Mutations in a minibinder against a DJ-1/PfpI family protein

The target was a DJ-1/PfpI family protein from Gammaproteobacteria.

Target sequence: MKTILIIAPEGGMLLEATGIADIFTRANQLRPADAPEPHYQVTLATTQPHHVIHGASGFKLLAEHRLCDLAPHTPFDTIMVTGRGLTEEEGDQVAQWLSQAAPYARRVVSVCGGALLLTQAG

Starting binder sequence: GRVYTIIIPAIGPSGFVFRLAVYRPGKDDEDVDDDMRFISVAAAANFFEARGDTELYEKARDLAQNWDSLSEEERRRRTEEAMKEAEKALQ

Computed backbone of the complex, before any changes:
């Protein structure tokens, strides 16, 4: 089983986070049903000091994690950064966390505009 | 850790299709790994199903169901075909 962390910005396009999560869910569904657990396990982190992510649409997501609570050495297989909507301060926070976390993850993936953050991180 | 970038080329009435791009630190070039190819196939399957493109959906589903039995070359080739069909449908 591979653990997937999605980091989503405050005020961003929620479809980036939910759409990617749904694709991993679809991938689990498309694999032959011979394992007792899903192939991917997806979890969501907010950049904010609270667990609610407010989307640009006005909808809300409830994040399991706050980035400030996640130790960078936590062994996620894949860290995914959705980038649209980040403020400069928010981006610096994520980049700083990623610079410490990337060595412990097998993959770091940006979605759309998140590539700038990956460049800042290292 | 390897660095990848997923580019979502369009969001439309049927959802979205993404094209996997690899962002690499420095000058090293690396292919998209099989796991990311598989995720791309899942995205294509989802897109075709939502559109009612039954033939393309069944093809993507078959690719996913038989993934482990295919060579890496066949996985790459069929994934590229599926992604091209999805991109064509977006245009």
């Amino acid at each position: 089983m591979k653990t997937i962390l999605i980091i989503a910005p405050e005020g961003g396009m929620l479809l980036e986070a939910t759409g990617i999560a749904d694709i991993f869910t679809r991938a689990n569904q498309l694999r032959p049903a011979d394992a007792p657990e899903p192939h991917y396990q997806v979890t969501l982190a907010t950049t904010q000091p609270h667990h609610v992510i407010h989307g640009a649409s006005g909808f809300k997501l409830l994040a399991e994690h706050r980035l400030c609570d996640l130790a960078p050495h936590t062994p996620f297989d894949t860290i995914m950064v959705t980038g649209r909507g980040l403020t400069e301060e928010e981006g610096d926070q994520v980049a700083q966390w990623l610079s410490q976390a990337a060595p412990y993850a097998r993959r770091v993936v940006s979605v759309c505009g998140g590539a700038l953050l990956l460049t800042q991180a290292g | 850790g390897r660095v990848y970038t997923i580019i979502i080329p369009a969001i439309g009435p049927s959802g979205f299709v993404f094209r996997l791009a690899v962002y690499r630190p420095g000058k090293d070039d690396e292919d998209v790994d099989d796991d990311m190819r598989f995720i791309s196939v899942a995205a294509a399957a989802n897109f075709f199903e939502a559109r009612g493109d039954t033939e393309l959906y069944e093809k993507a589903r078959d690719l996913a169901q038989n993934w482990d039995s295919l060579s890496e070359e066949e996985r790459r080739r069929r994934t590229e075909e599926a992604m091209k069909e999805a991109e064509k449908a977006l245009q």

All structures and binding outcomes below were predicted computationally, and none was measured experimentally.

(1) The first variant had glutamine in place of Asp35, a residue of the binder's first helix that formed salt bridges with target Lys2, Arg106 and Arg107. The mutation was predicted to leave the binder far less able to bind, and the starting design remained the parent. No reliable pose emerged, probably because a neutral amide could not balance this cluster of positive charges.

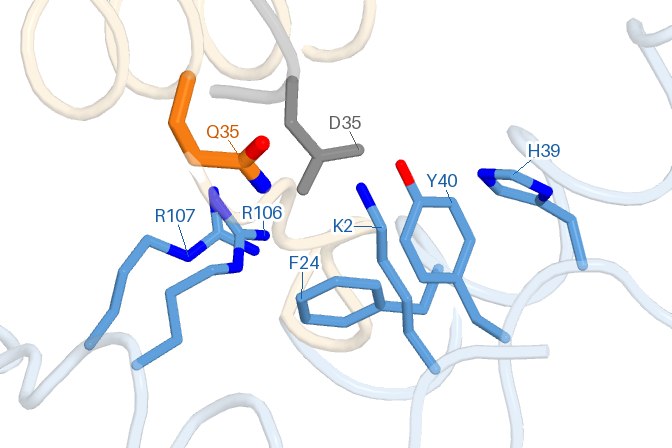
Glutamine (orange) in place of Asp35 (gray), overlaid on the parent's pose, with target residues including Lys2, Arg106 and Arg107 in blue. Each close-up shows one of several predicted models, with close polar atoms joined by dashes; a bond that most other predictions lack is treated as absent in the text.

(2) Glycine was put in place of Ala42, which lay in the first helix against target Ala27. The variant was predicted to bind worse and was set aside. Its position on the target was uncertain. Glycine may have both removed a snug methyl contact and destabilized the helix.

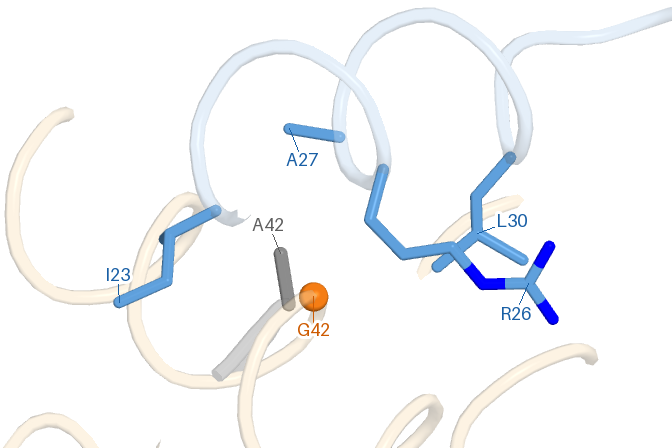
Glycine in place of Ala42, with target Ile23, Arg26, Ala27 and Leu30.

(3) Isoleucine was tried in place of Phe16, a second-strand residue resting on target Leu15 and Gly19. The predicted hold on the target was about the same, and the parent was kept. Ile16 touched only Leu15, and the pose shifted. Binder Ile11, Phe18 and Asp33 lost contacts while Val22, Tyr23 and Arg61 gained others, so the changes may have offset one another.

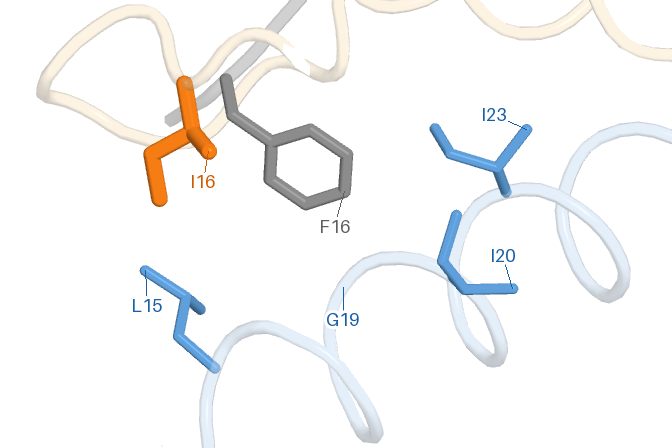
Isoleucine in place of Phe16, with target Leu15, Gly19, Ile20 and Ile23.

(4) This variant carried serine in place of Asn46, which contacted target Ile23 from the first helix. The modelled complex seemed just as tightly bound, and the parent stayed. Ser46 only grazed target Arg26, and binder Ile11 and Phe16 each lost a contact, suggesting that these interactions contributed little in this pose.

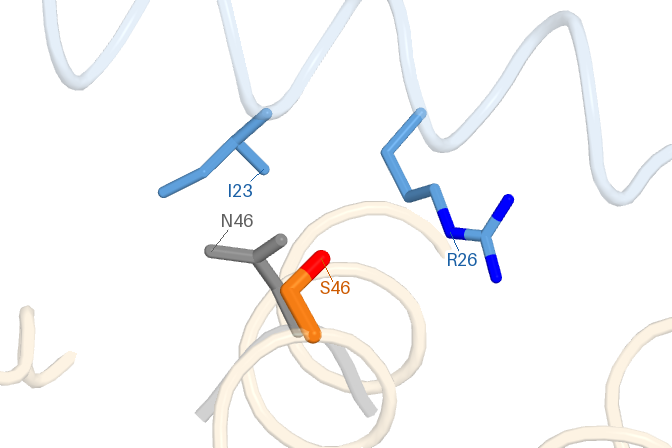
Serine in place of Asn46, with target Ile23 and Arg26.

(5) Threonine was introduced in place of Asp33, a loop residue salt-bridged to target Arg106 and Arg107. Predicted affinity turned out lower, and the mutation was dropped. The binder could not be placed with confidence. The basic patch apparently benefited from this second carboxylate, although the penalty was smaller than with glutamine at position 35.

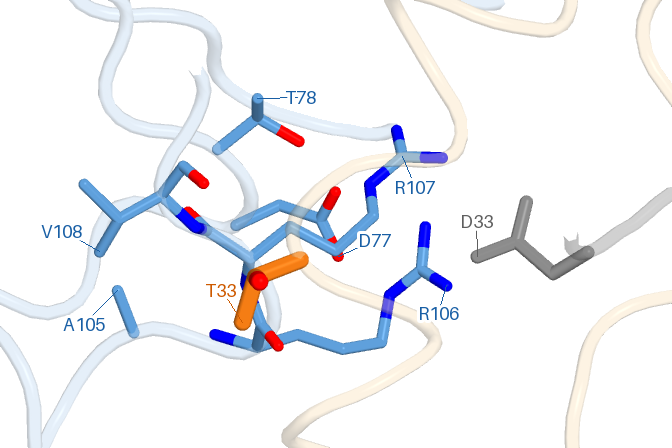
Threonine in place of Asp33, overlaid on the parent's pose, with target residues including Arg106 and Arg107.

(6) The next mutation was lysine in place of Arg2, a first-strand residue that brushed target Arg107 and Val108. Its computed effect was a hold neither tighter nor looser, so the parent was retained. Lys2 made backbone hydrogen bonds with target Arg106 and Val108, but kept a positive charge near the basic patch, which perhaps limited any gain.

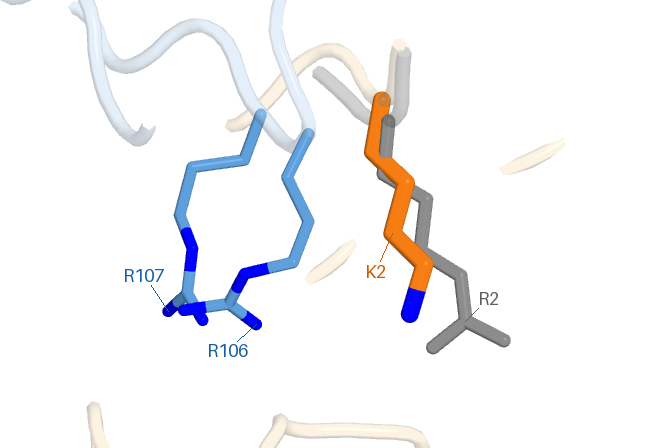
Lysine in place of Arg2, with target Arg106 and Arg107.

(7) Alanine was put in place of Ile39, which packed from the first helix against target Phe24 and Tyr40. The variant was predicted to be far less able to bind and was discarded. It had no dependable pose, presumably because a methyl group could not fill the space beside these aromatic rings.

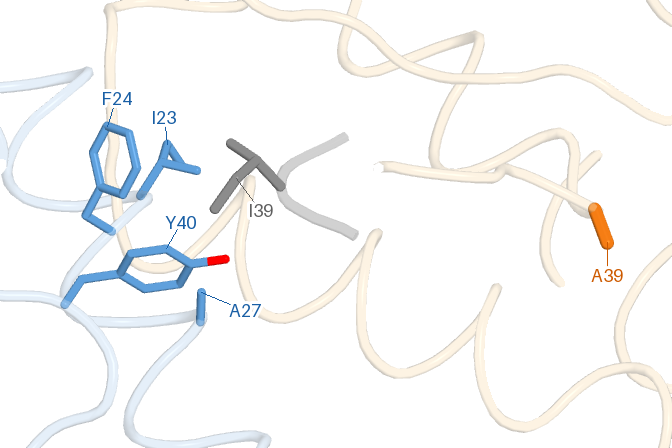
Alanine in place of Ile39, overlaid on the parent's pose, with target Ile23, Phe24, Ala27 and Tyr40.

(8) Tyrosine was tried in place of Asp35, the partner of target Lys2, Arg106 and Arg107. The variant was expected to bind far worse, and the parent stood. No trustworthy arrangement was found. Tyrosine added bulk, but as with glutamine, the missing negative charge was the simplest explanation.

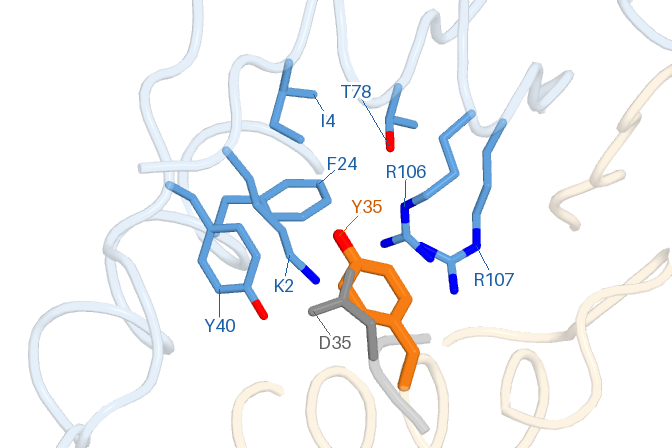
Tyrosine in place of Asp35, with target residues including Lys2, Tyr40, Arg106 and Arg107.

(9) This variant had glutamine in place of Ile39, the side chain against target Phe24 and Tyr40. The predicted hold loosened greatly, and the mutation was not kept. The pose was again uncertain. Together with the alanine result, this suggested that the site needed both bulk and nonpolar character.

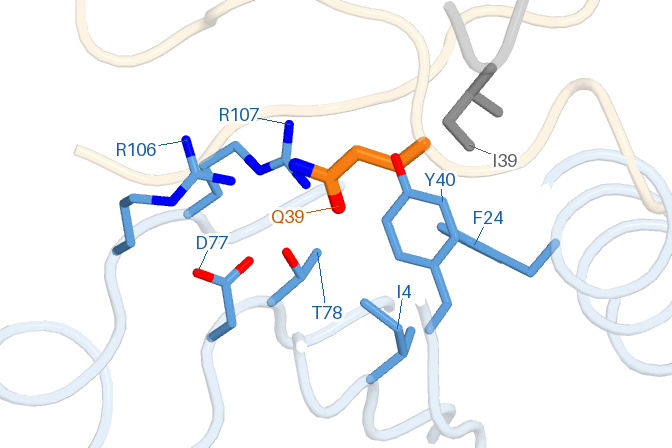
Glutamine in place of Ile39, overlaid on the parent's pose, with target residues including Phe24 and Tyr40.

(10) Valine was introduced in place of Arg2, which lightly touched target Arg107 and Val108. The modelled complex seemed more tightly bound, and this variant became the parent. Val2 had no persistent target contact, but the pose shifted. Binder Ile8 met target Ile23, Leu20 met target Val109, and Arg19 formed a backbone hydrogen bond with target Cys112. Binder Phe16 left target Gly19, and Phe18 and Asn46 left target Ile23. Unlike lysine, valine removed a positive charge near the basic patch, and it also suits strands. Either property may have favored the new pose.

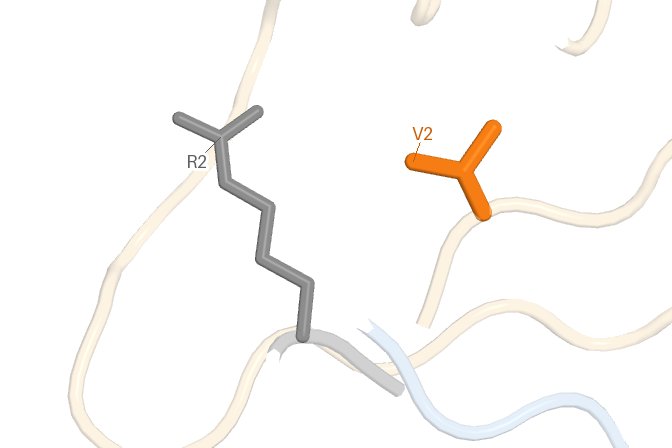
Valine in place of Arg2, with the earlier binder overlaid on the variant's pose and no target residue near enough to be drawn.

(11) Alanine was put in place of Leu90, a third-helix residue in marginal contact with target Thr119. Predicted affinity turned out far lower, and the Val2 parent was kept. No reliable pose was obtained. So slight a contact did not explain the loss, and the leucine may instead have supported the binder's own fold.

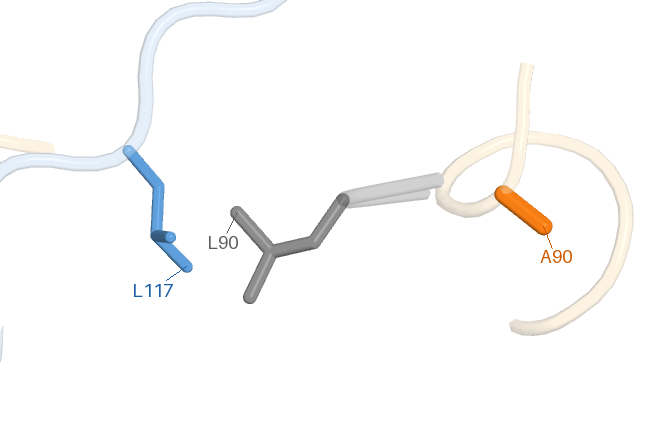
Alanine in place of Leu90, overlaid on the parent's pose, with target Leu117.

(12) The mutation here was glycine in place of Asp35, which still bridged target Lys2, Arg106 and Arg107 in the current parent. The computed effect was a far looser hold, and the variant was rejected. Its placement was unresolved. Neutral replacements of very different sizes had now fared alike, pointing to charge as the likely requirement.

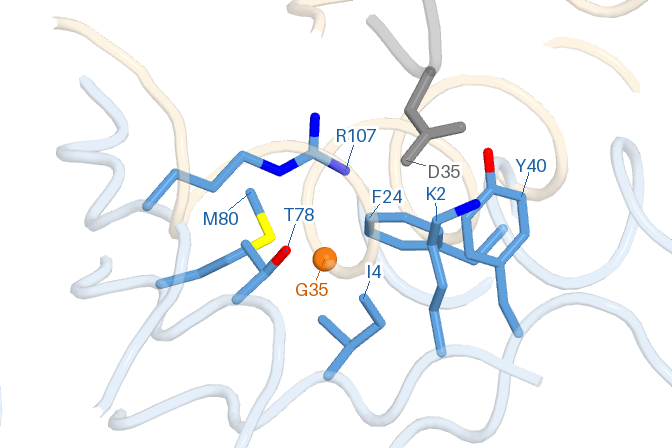
Glycine in place of Asp35, overlaid on the parent's pose, with target residues including Lys2, Tyr40 and Arg107.

(13) Arginine was tried in place of Ala21, whose backbone in the second strand was hydrogen-bonded to that of target Ser110. The binder was predicted to be far less able to bind, and the parent was unchanged. No convincing pose remained. A long cationic side chain may have crowded the strand pairing or been repelled by target Arg107.

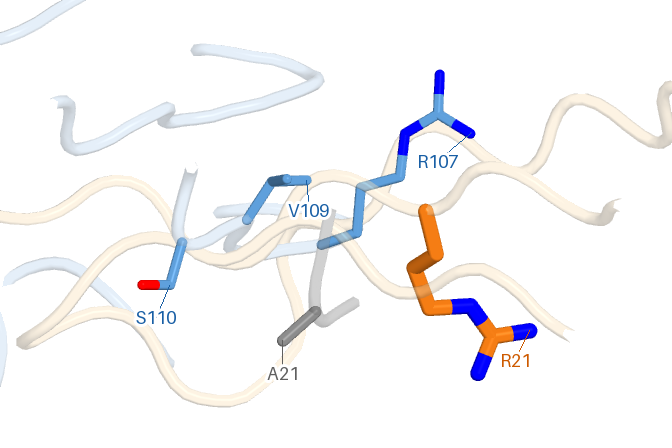
Arginine in place of Ala21, overlaid on the parent's pose, with target Arg107, Val109 and Ser110.

(14) This variant carried valine in place of Ile8, a first-strand residue lying against target Ile23. It was predicted to bind far worse and was not carried forward. The model could not settle on a pose. The penalty was large for one lost carbon, which may have mattered to packing within the binder as well as against the target.

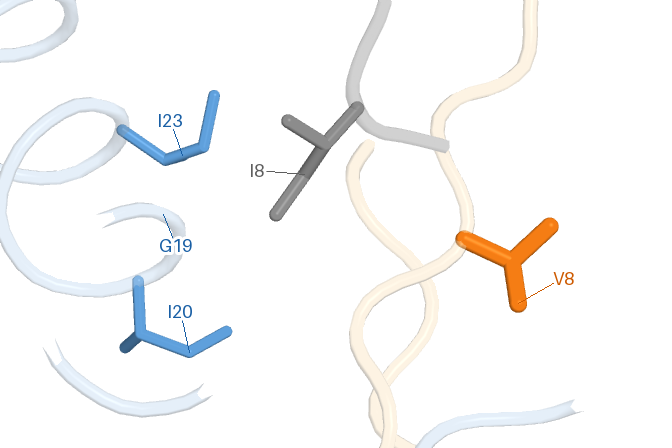
Valine in place of Ile8, overlaid on the parent's pose, with target Gly19, Ile20 and Ile23.

(15) Methionine was introduced in place of Phe38, which rested on target Ala27 and Arg31 from the first helix. The predicted hold tightened greatly, and this variant became the parent. Met38 kept both contacts and also reached target Tyr40. Binder Gly15 gained a backbone hydrogen bond to target Leu116, Val17 packed against that leucine, and Phe18 regained target Ile23. Binder Ile8 and Ile39 lost their contacts with target Ile23 and Tyr40, respectively. The flexible side chain probably fitted better than a rigid ring, letting the second strand settle further along the target.

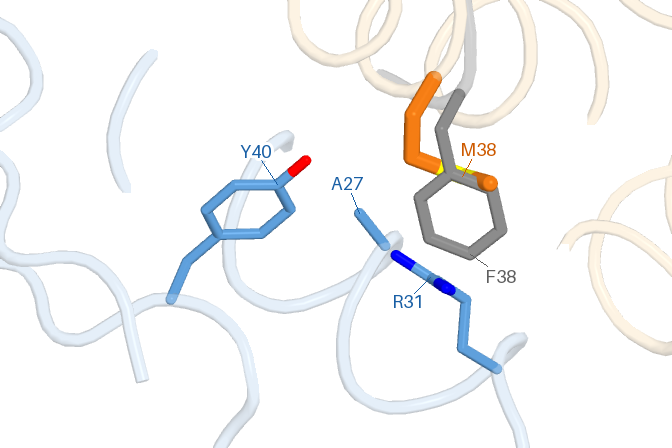
Methionine in place of Phe38, with target Ala27, Arg31 and Tyr40.

(16) Glycine was put in place of Arg19, a second-strand residue sharing a backbone hydrogen bond with target Cys112. The modelled complex seemed far more loosely bound, and the parent was retained. That bond survived, and binder Phe18 gained a contact with target Leu15. However, binder Gly15 lost its bond to target Leu116, and Phe16 left target Gly113 and Gly114. Glycine's flexibility may have frayed this end of the strand.

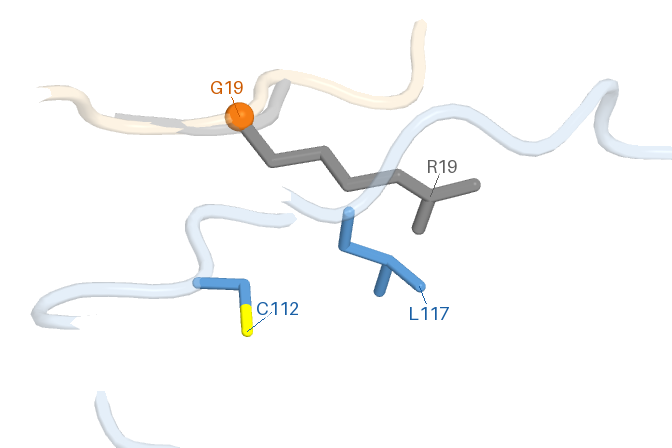
Glycine in place of Arg19, with target Cys112 and Leu117.

The best design overall was variant 15, with valine in place of Arg2 and methionine in place of Phe38. It was predicted to bind far better than the starting design, with a confidently modelled interface.

Final binder sequence: GVVYTIIIPAIGPSGFVFRLAVYRPGKDDEDVDDDMRMISVAAAANFFEARGDTELYEKARDLAQNWDSLSEEERRRRTEEAMKEAEKALQ

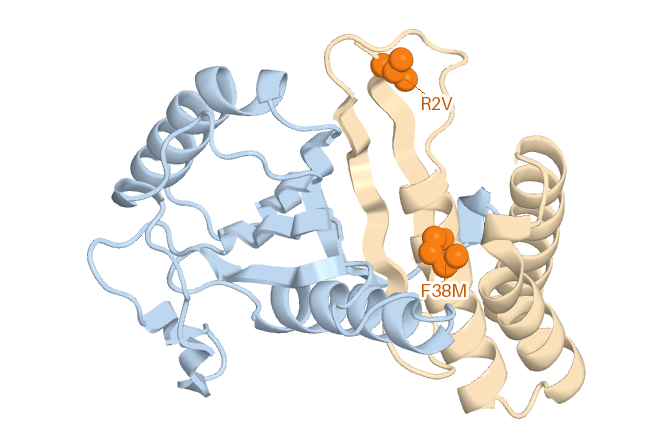
The final complex, with the target in pale blue, the binder in pale orange and the side chains that differ from the start as orange spheres.

The predictions favored a binder whose second strand paired with the target backbone from Val108 to Leu116, through binder Gly15, Val17, Arg19, Ala21 and Tyr23. They also favored acidic side chains at binder positions 35 and 33, facing the target's basic patch around Lys2 and Arg107. Along the first helix, the preferred residues were flexible methionine at 38 near target Tyr40, bulky nonpolar isoleucine at 39 against target Phe24, and alanine at 42 against target Ala27. Valine was preferred to a basic residue at binder position 2, while positions 16 and 46 each tolerated a smaller residue in the starting design. The predictions argued against neutralizing either aspartate, placing glycine at 19 or 42, adding arginine at 21, making position 39 small or polar, and shortening Ile8 or Leu90.